Q: The target is a DUF1508 domain-containing protein from Avrilella dinanensis: MATFVITKNAHGKYKLAYHDYKGTAIAVGGALESKEECFLVIDEFKQDFHRADISSLRTPKDQHYFQMQLDEEVIFKSRKFNTLLRMEKALEDFKKNFVPSEVLDFTENIFEPHT

The starting minibinder is: QENSEIYRLAKEQVRRSFEAFKEKQGTDNLEEFAAYFRKYAAQFSEPMQAIFNKALEDFEKELQ

Computed backbone of the complex, before any changes:
Amino acid sequence: MATFVITKNAHGKYKLAYHDYKGTAIAVGGALESKEECFLVIDEFKQDFHRADISSLRTPKDQHYFQMQLDEEVIFKSRKFNTLLRMEKALEDFKKNFVPSEVLDFTENIFEPHT
Amino acid sequence: QENSEIYRLAKEQVRRSFEAFKEKQGTDNLEEFAAYFRKYAAQFSEPMQAIFNKALEDFEKELQ
Repeated sequence: MATFVITKNAHGKYKLAYHDYKGTAIAVGGALESKEECFLVIDEFKQDFHRADISSLRTPKDQHYFQMQLDEEVIFKSRKFNTLLRMEKALEDFKKNFVPSEVLDFTENIFEPHT
Repeated sequence: QENSEIYRLAKEQVRRSFEAFKEKQGTDNLEEFAAYFRKYAAQFSEPMQAIFNKALEDFEKELQ
């Protein structure tokens, strides 16, 4: 099962990540000001993906990554891949599996509700 | 490296949750805590439940 993972960094900002079925982090979004924003971003992205702009990009070190934008805002940026083929396979996995993905909130203990 | 990051996060969440359980419930009853944690884990898919339950089991062993 692919998942979205919410964590909190040392600066108190919230990060979200998409993990594939093997648990590998494929793409990241954030830094956001609250975990509620993370849930909203995930929900809006699932709902509006049909109009997302997907870019294929290359680093100075000749690695490949993708990023996904809604309304000119970058929502997700992928990890770097050594080959275009590996990047393209990861993008297809994301596109196929992200909508049914569950959300794991690791920002608090299990007794703290999110709002 | 694959499942290890989610497991690591789950283990940390178990630890923090047990500390919160002790503070809020006034008890360190590990069996009672484990029941709450398994109930929380039950909302997720079977693969995720397995990861959460393994993290809980490993945490319990470490307390011995």

A: All structures and outcomes here are computational predictions, and none has been measured.

Q: Binder F52, in helix 3, rests against target L104 and F106. What does F52V do?

A: It scores below the starting design, which remains the incumbent. Valine keeps the contact with F106 but loses L104, probably because it is too short to span both hydrophobic side chains.

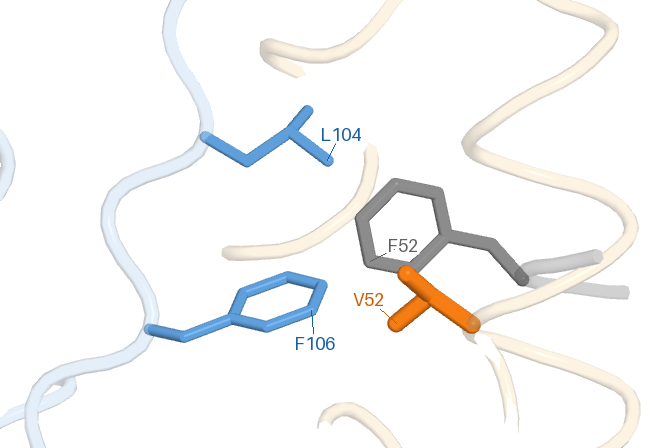
F52V beside target L104 and F106, with the old side chain gray, the new one orange and target residues blue. The close-ups each come from a single predicted structure, whose polar contacts are dashed; the text goes by what most predictions agree on, which may be fewer bonds.

Q: In helix 1, binder I6 touches target H19 and L104, L9 touches target T7 and F106, and K24 forms a salt bridge with target E112. What about I6P/L9Y/K24N?

A: This design is expected to be a much weaker binder and is dropped. No reliable bound arrangement emerges. Proline may disturb the helix, tyrosine may crowd its site, and asparagine lacks the charge for a salt bridge, but their effects cannot be separated.

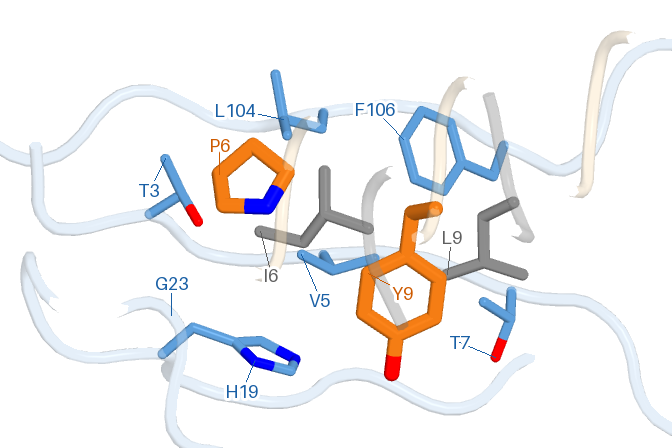
I6P and L9Y near target T7, H19, L104 and F106.

Q: Binder Q13, in helix 1, hydrogen-bonds to the backbone of target D105 and E108 and touches F106 and I110. How does Q13F fare?

A: The swap is predicted to be beneficial and joins the incumbent. The ring lies against target F106, E108, N109 and I110, while binder R16 gains a hydrogen bond to the E108 backbone. Covering this partly hydrophobic loop seems to be worth more than glutamine's hydrogen bonds.

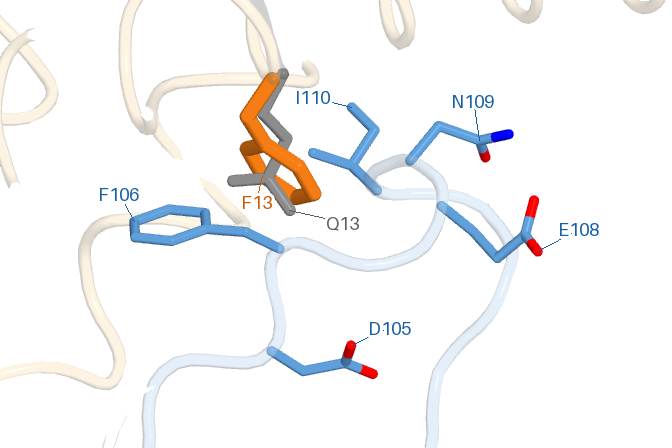
Q13F among target D105, F106, E108, N109 and I110.

Q: Binder M48, in helix 3, contacts target T3 and L104. What happens with M48T?

A: It scores above the incumbent and is carried forward. Threonine still touches L104 and adds a hydrogen bond to target E102. With a methyl and a hydroxyl, it plausibly suits a spot where nonpolar and acidic side chains meet.

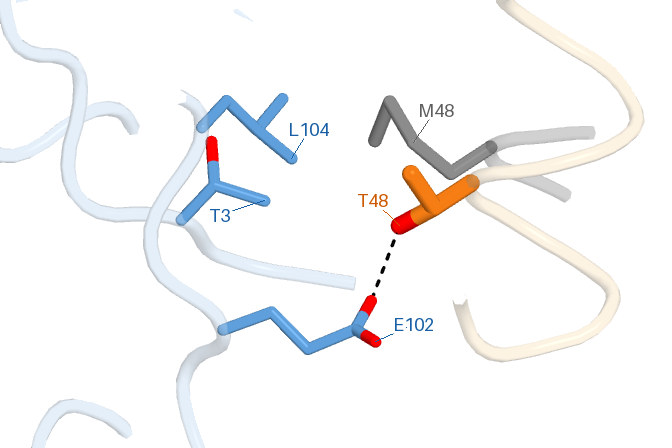
M48T with target T3, E102 and L104.

Q: In helix 2, binder Y40 leans on target I110. And Y40V?

A: That is predicted to be strongly deleterious, so tyrosine stays. Valine still touches I110, so the contacts alone do not explain the drop. The larger ring may fill space or brace the binder's helices in a way valine cannot.

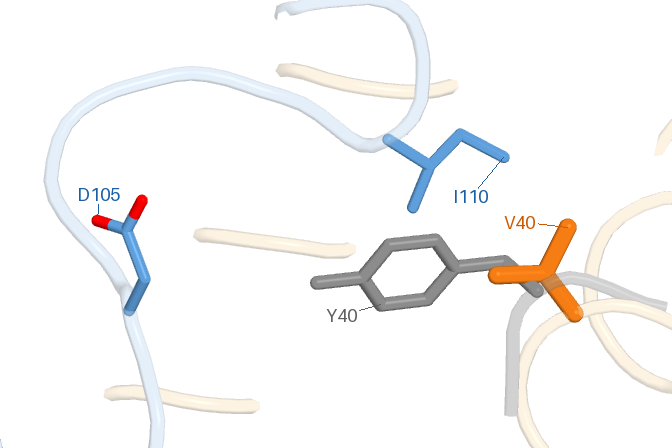
Y40V near target D105 and I110.

Q: Binder F21, in helix 1, touches target F111, while Y40 touches target I110 and F52 now touches only target F106. What comes of F21L/Y40W/F52K?

A: The design scores far below the incumbent and is set aside. L21 and W40 keep the same partners, but K52 loses F106 and only grazes L104. A charge at this hydrophobic patch is a plausible cause, though any of the swaps could contribute.

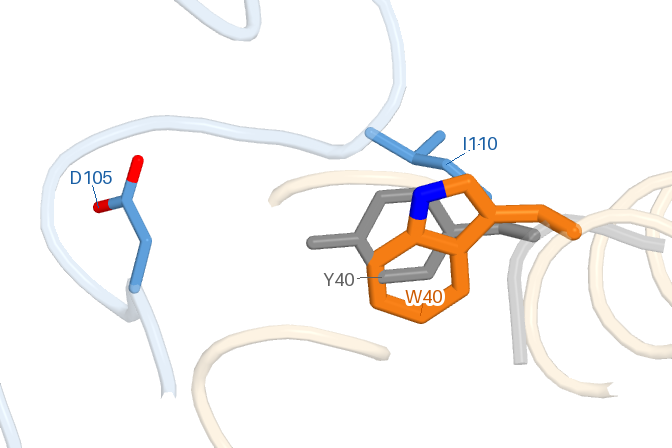
Y40W near target D105 and I110.

Q: Along helix 1, binder I6 contacts target V5, H19, G23 and F106. Binder S17 touches target I110 and hydrogen-bonds to its backbone, and Q25 has no lasting partner. What about I6L/S17N/Q25F?

A: This is expected to be a stronger binder, and all three swaps enter the incumbent. L6 gives up V5 but adds a backbone-to-backbone hydrogen bond with G23. N17 bonds to the backbone of both target E108 and I110, and F25 settles against target F111. The amide and the ring each look suited to this loop, with its exposed backbone and hydrophobic side chains, but no single swap can take the credit.

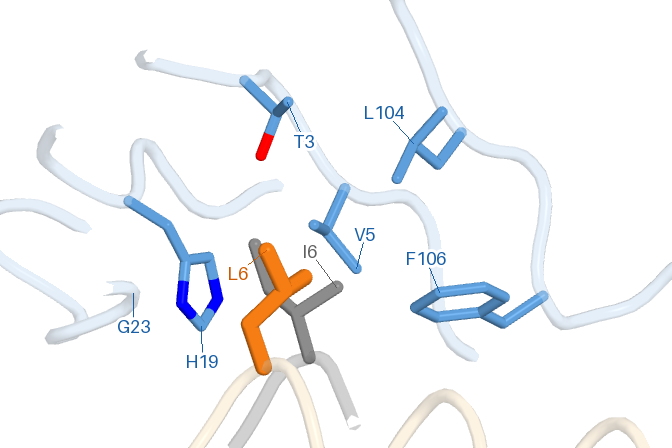
I6L with target V5, H19, G23 and F106.

Q: Binder K24 now hydrogen-bonds to the backbone of target F111. Does K24R change anything?

A: It is predicted to be neutral, and lysine is kept. Arginine preserves the bond and also lies against target F111 and P113. Either long, basic side chain appears able to do the job.

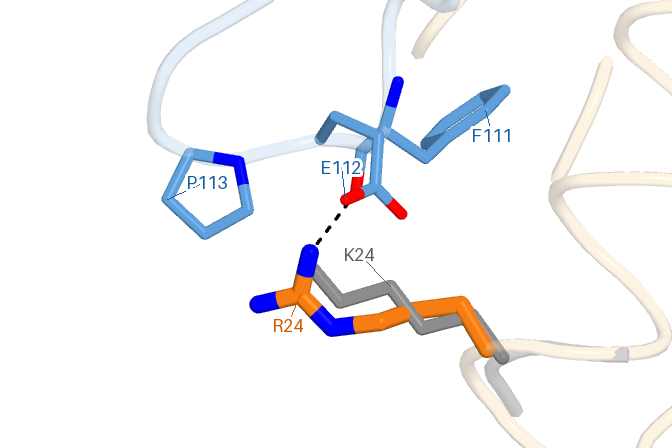
K24R beside target F111, E112 and P113.

Q: Binder F44, in the loop between helices 2 and 3, sits against target E102 and L104. How does F44M compare?

A: It scores far below the incumbent and is discarded. Methionine hardly reaches either residue. A broad, rigid ring probably covers this surface better than a flexible chain, even a hydrophobic one.

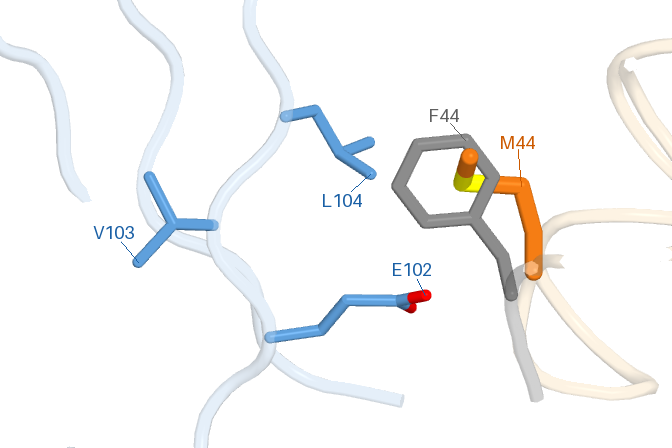
F44M beside target E102, V103 and L104.

Q: Binder N17 bonds to the backbone of target E108 and I110 and touches I110. What does N17Q do?

A: The design scores about level with the incumbent, which keeps asparagine. Glutamine makes the same contacts, suggesting that the site accepts an amide at either length.

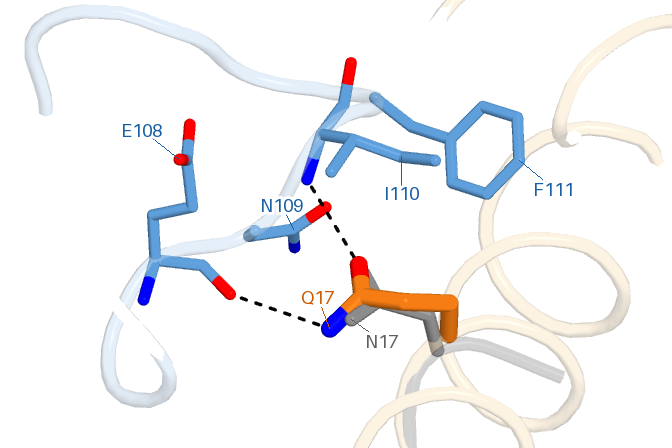
N17Q along target E108, N109, I110 and F111.

Q: Back at binder K24, with its bond to the target F111 backbone, what about K24V?

A: A weaker binder is expected, so K24 remains. Valine touches target F111, E112 and P113, but its side chain cannot donate a hydrogen bond. Since arginine kept the bond and held level, that bond or the positive charge likely matters more than extra packing.

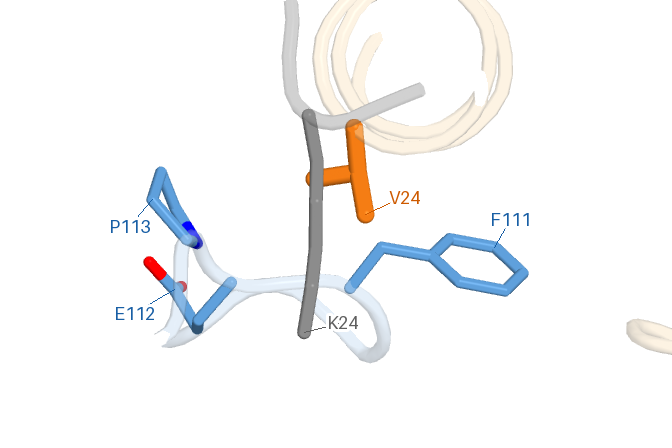
K24V beside target F111, E112 and P113.

Q: In the incumbent, binder F52 again touches both target L104 and F106. How does F52Y fare?

A: The swap is predicted to be neutral and is not adopted. Tyrosine contacts both residues. Taken with the valine result, this suggests that the site favors an aromatic ring and tolerates an added hydroxyl.

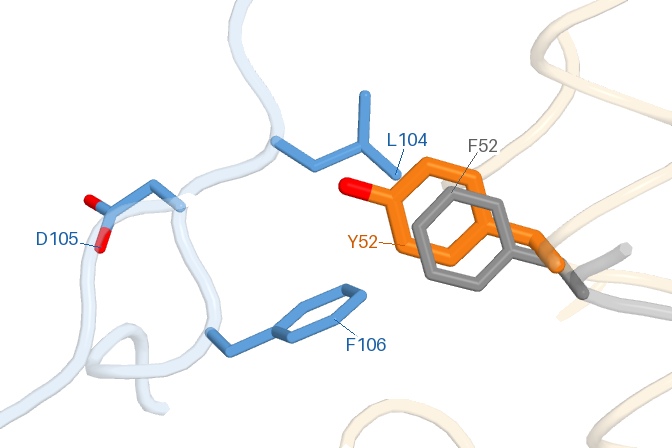
F52Y with target L104, D105 and F106.

Q: Binder T48 hydrogen-bonds to target E102 and touches L104. What happens with T48F?

A: It scores below the incumbent, and threonine stays. The ring touches target M1, T3, E102 and L104, but the hydrogen bond is gone, and binder L6 loses its hold on target F106 and the G23 backbone. With both methionine and phenylalanine trailing threonine, a small hydroxyl-bearing residue seems to fit better than hydrophobic bulk.

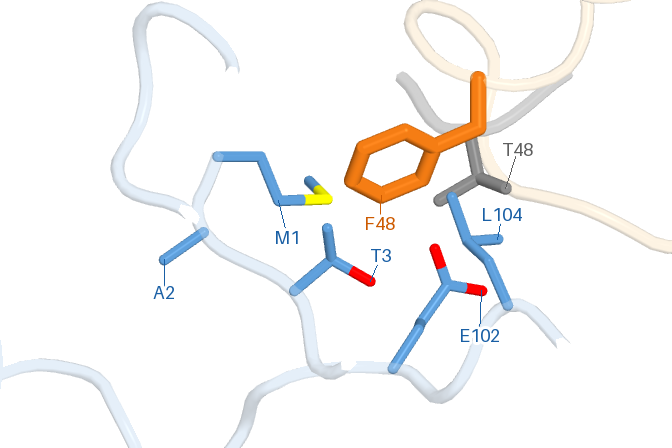
T48F among target M1, T3, E102 and L104.

Q: Binder E5, near the start of helix 1, hydrogen-bonds to the backbone of target A25. And E5H?

A: It is predicted to be strongly deleterious, so glutamate is retained. Histidine trades that bond for contact and a hydrogen bond with target H19, plus a backbone bond with G23. Farther away, binder F13, N17 and Y40 all lose interactions with target E108. The binder may be shifting, though the contacts do not clearly account for so large a drop.

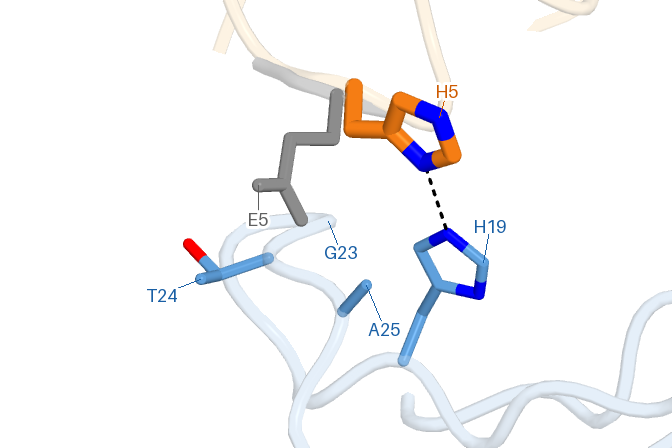
E5H near target H19, G23, T24 and A25.

Q: Binder F37, in helix 2, only brushes target I110. What is the effect of F37L?

A: The design scores about the same as the incumbent, which stays unchanged. Leucine is just as marginal a contact, so this position probably adds little to the interface directly.

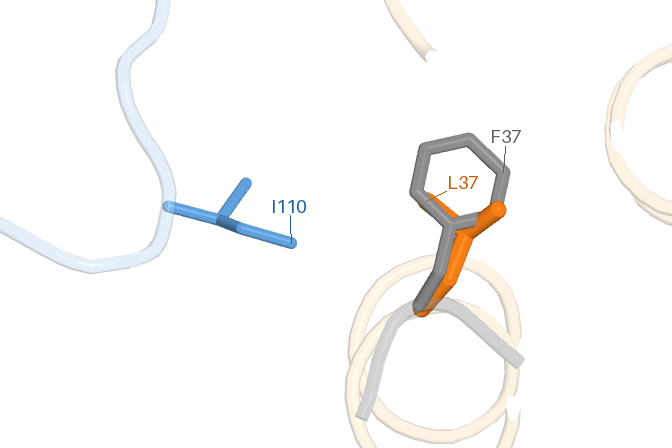
F37L near target I110.

Q: Binder R16, in helix 1, hydrogen-bonds to the backbone of target F106. What about R16L?

A: This swap is predicted to be neutral, and arginine is left in place. Leucine makes no consistent contact with the target, so the hydrogen bond appears dispensable.

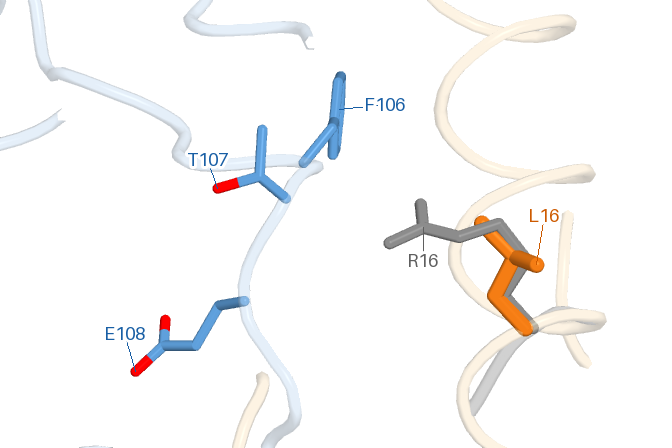
R16L near target F106, T107 and E108.

Q: Which design is best overall?

A: The one carrying I6L/Q13F/S17N/Q25F/M48T. It scores far above the start, and its interface is predicted with confidence.

Its sequence is: QENSELYRLAKEFVRRNFEAFKEKFGTDNLEEFAAYFRKYAAQFSEPTQAIFNKALEDFEKELQ

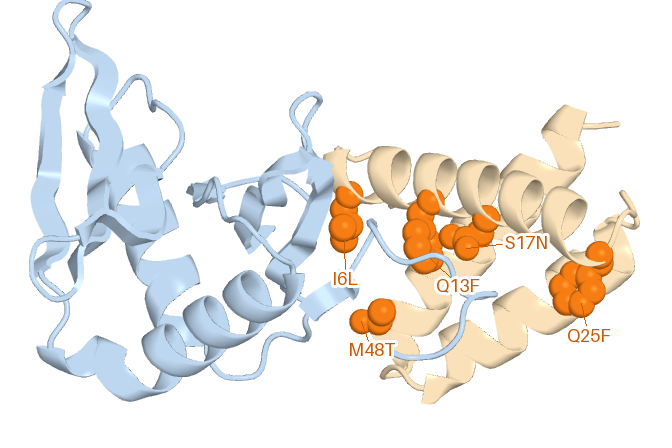
The final complex, with the target pale blue, the binder pale orange and side chains that differ from the start as orange spheres.

Q: What does this target want from a binder?

A: The predictions favor hydrophobic cover, largely aromatic, over target L104, F106, I110 and F111. Binder F44 and an aromatic residue at 52 cover L104, F13 spans F106 and I110, and Y40 meets I110. Binder F21, F25, F33 and Y36 gather around target F111, while L6 and L9 adjoin target F106, though none of these was changed alone.

Polar groups are favored at particular spots: threonine at binder 48 for target E102, an amide at 17 and lysine or arginine at 24 for the target's loop backbone, and glutamate at 5 for the target A25 backbone. Binder positions 16 and 37 both tolerate leucine.

The predictions argue against valine at binder 24, 40 or 52, methionine at 44, bulk at 48 and histidine at 5. Proline at 6 and lysine at 52 are suspect, but appeared only alongside other swaps. Touching more target residues is no guarantee of a gain, especially when it costs a well-placed hydrogen bond.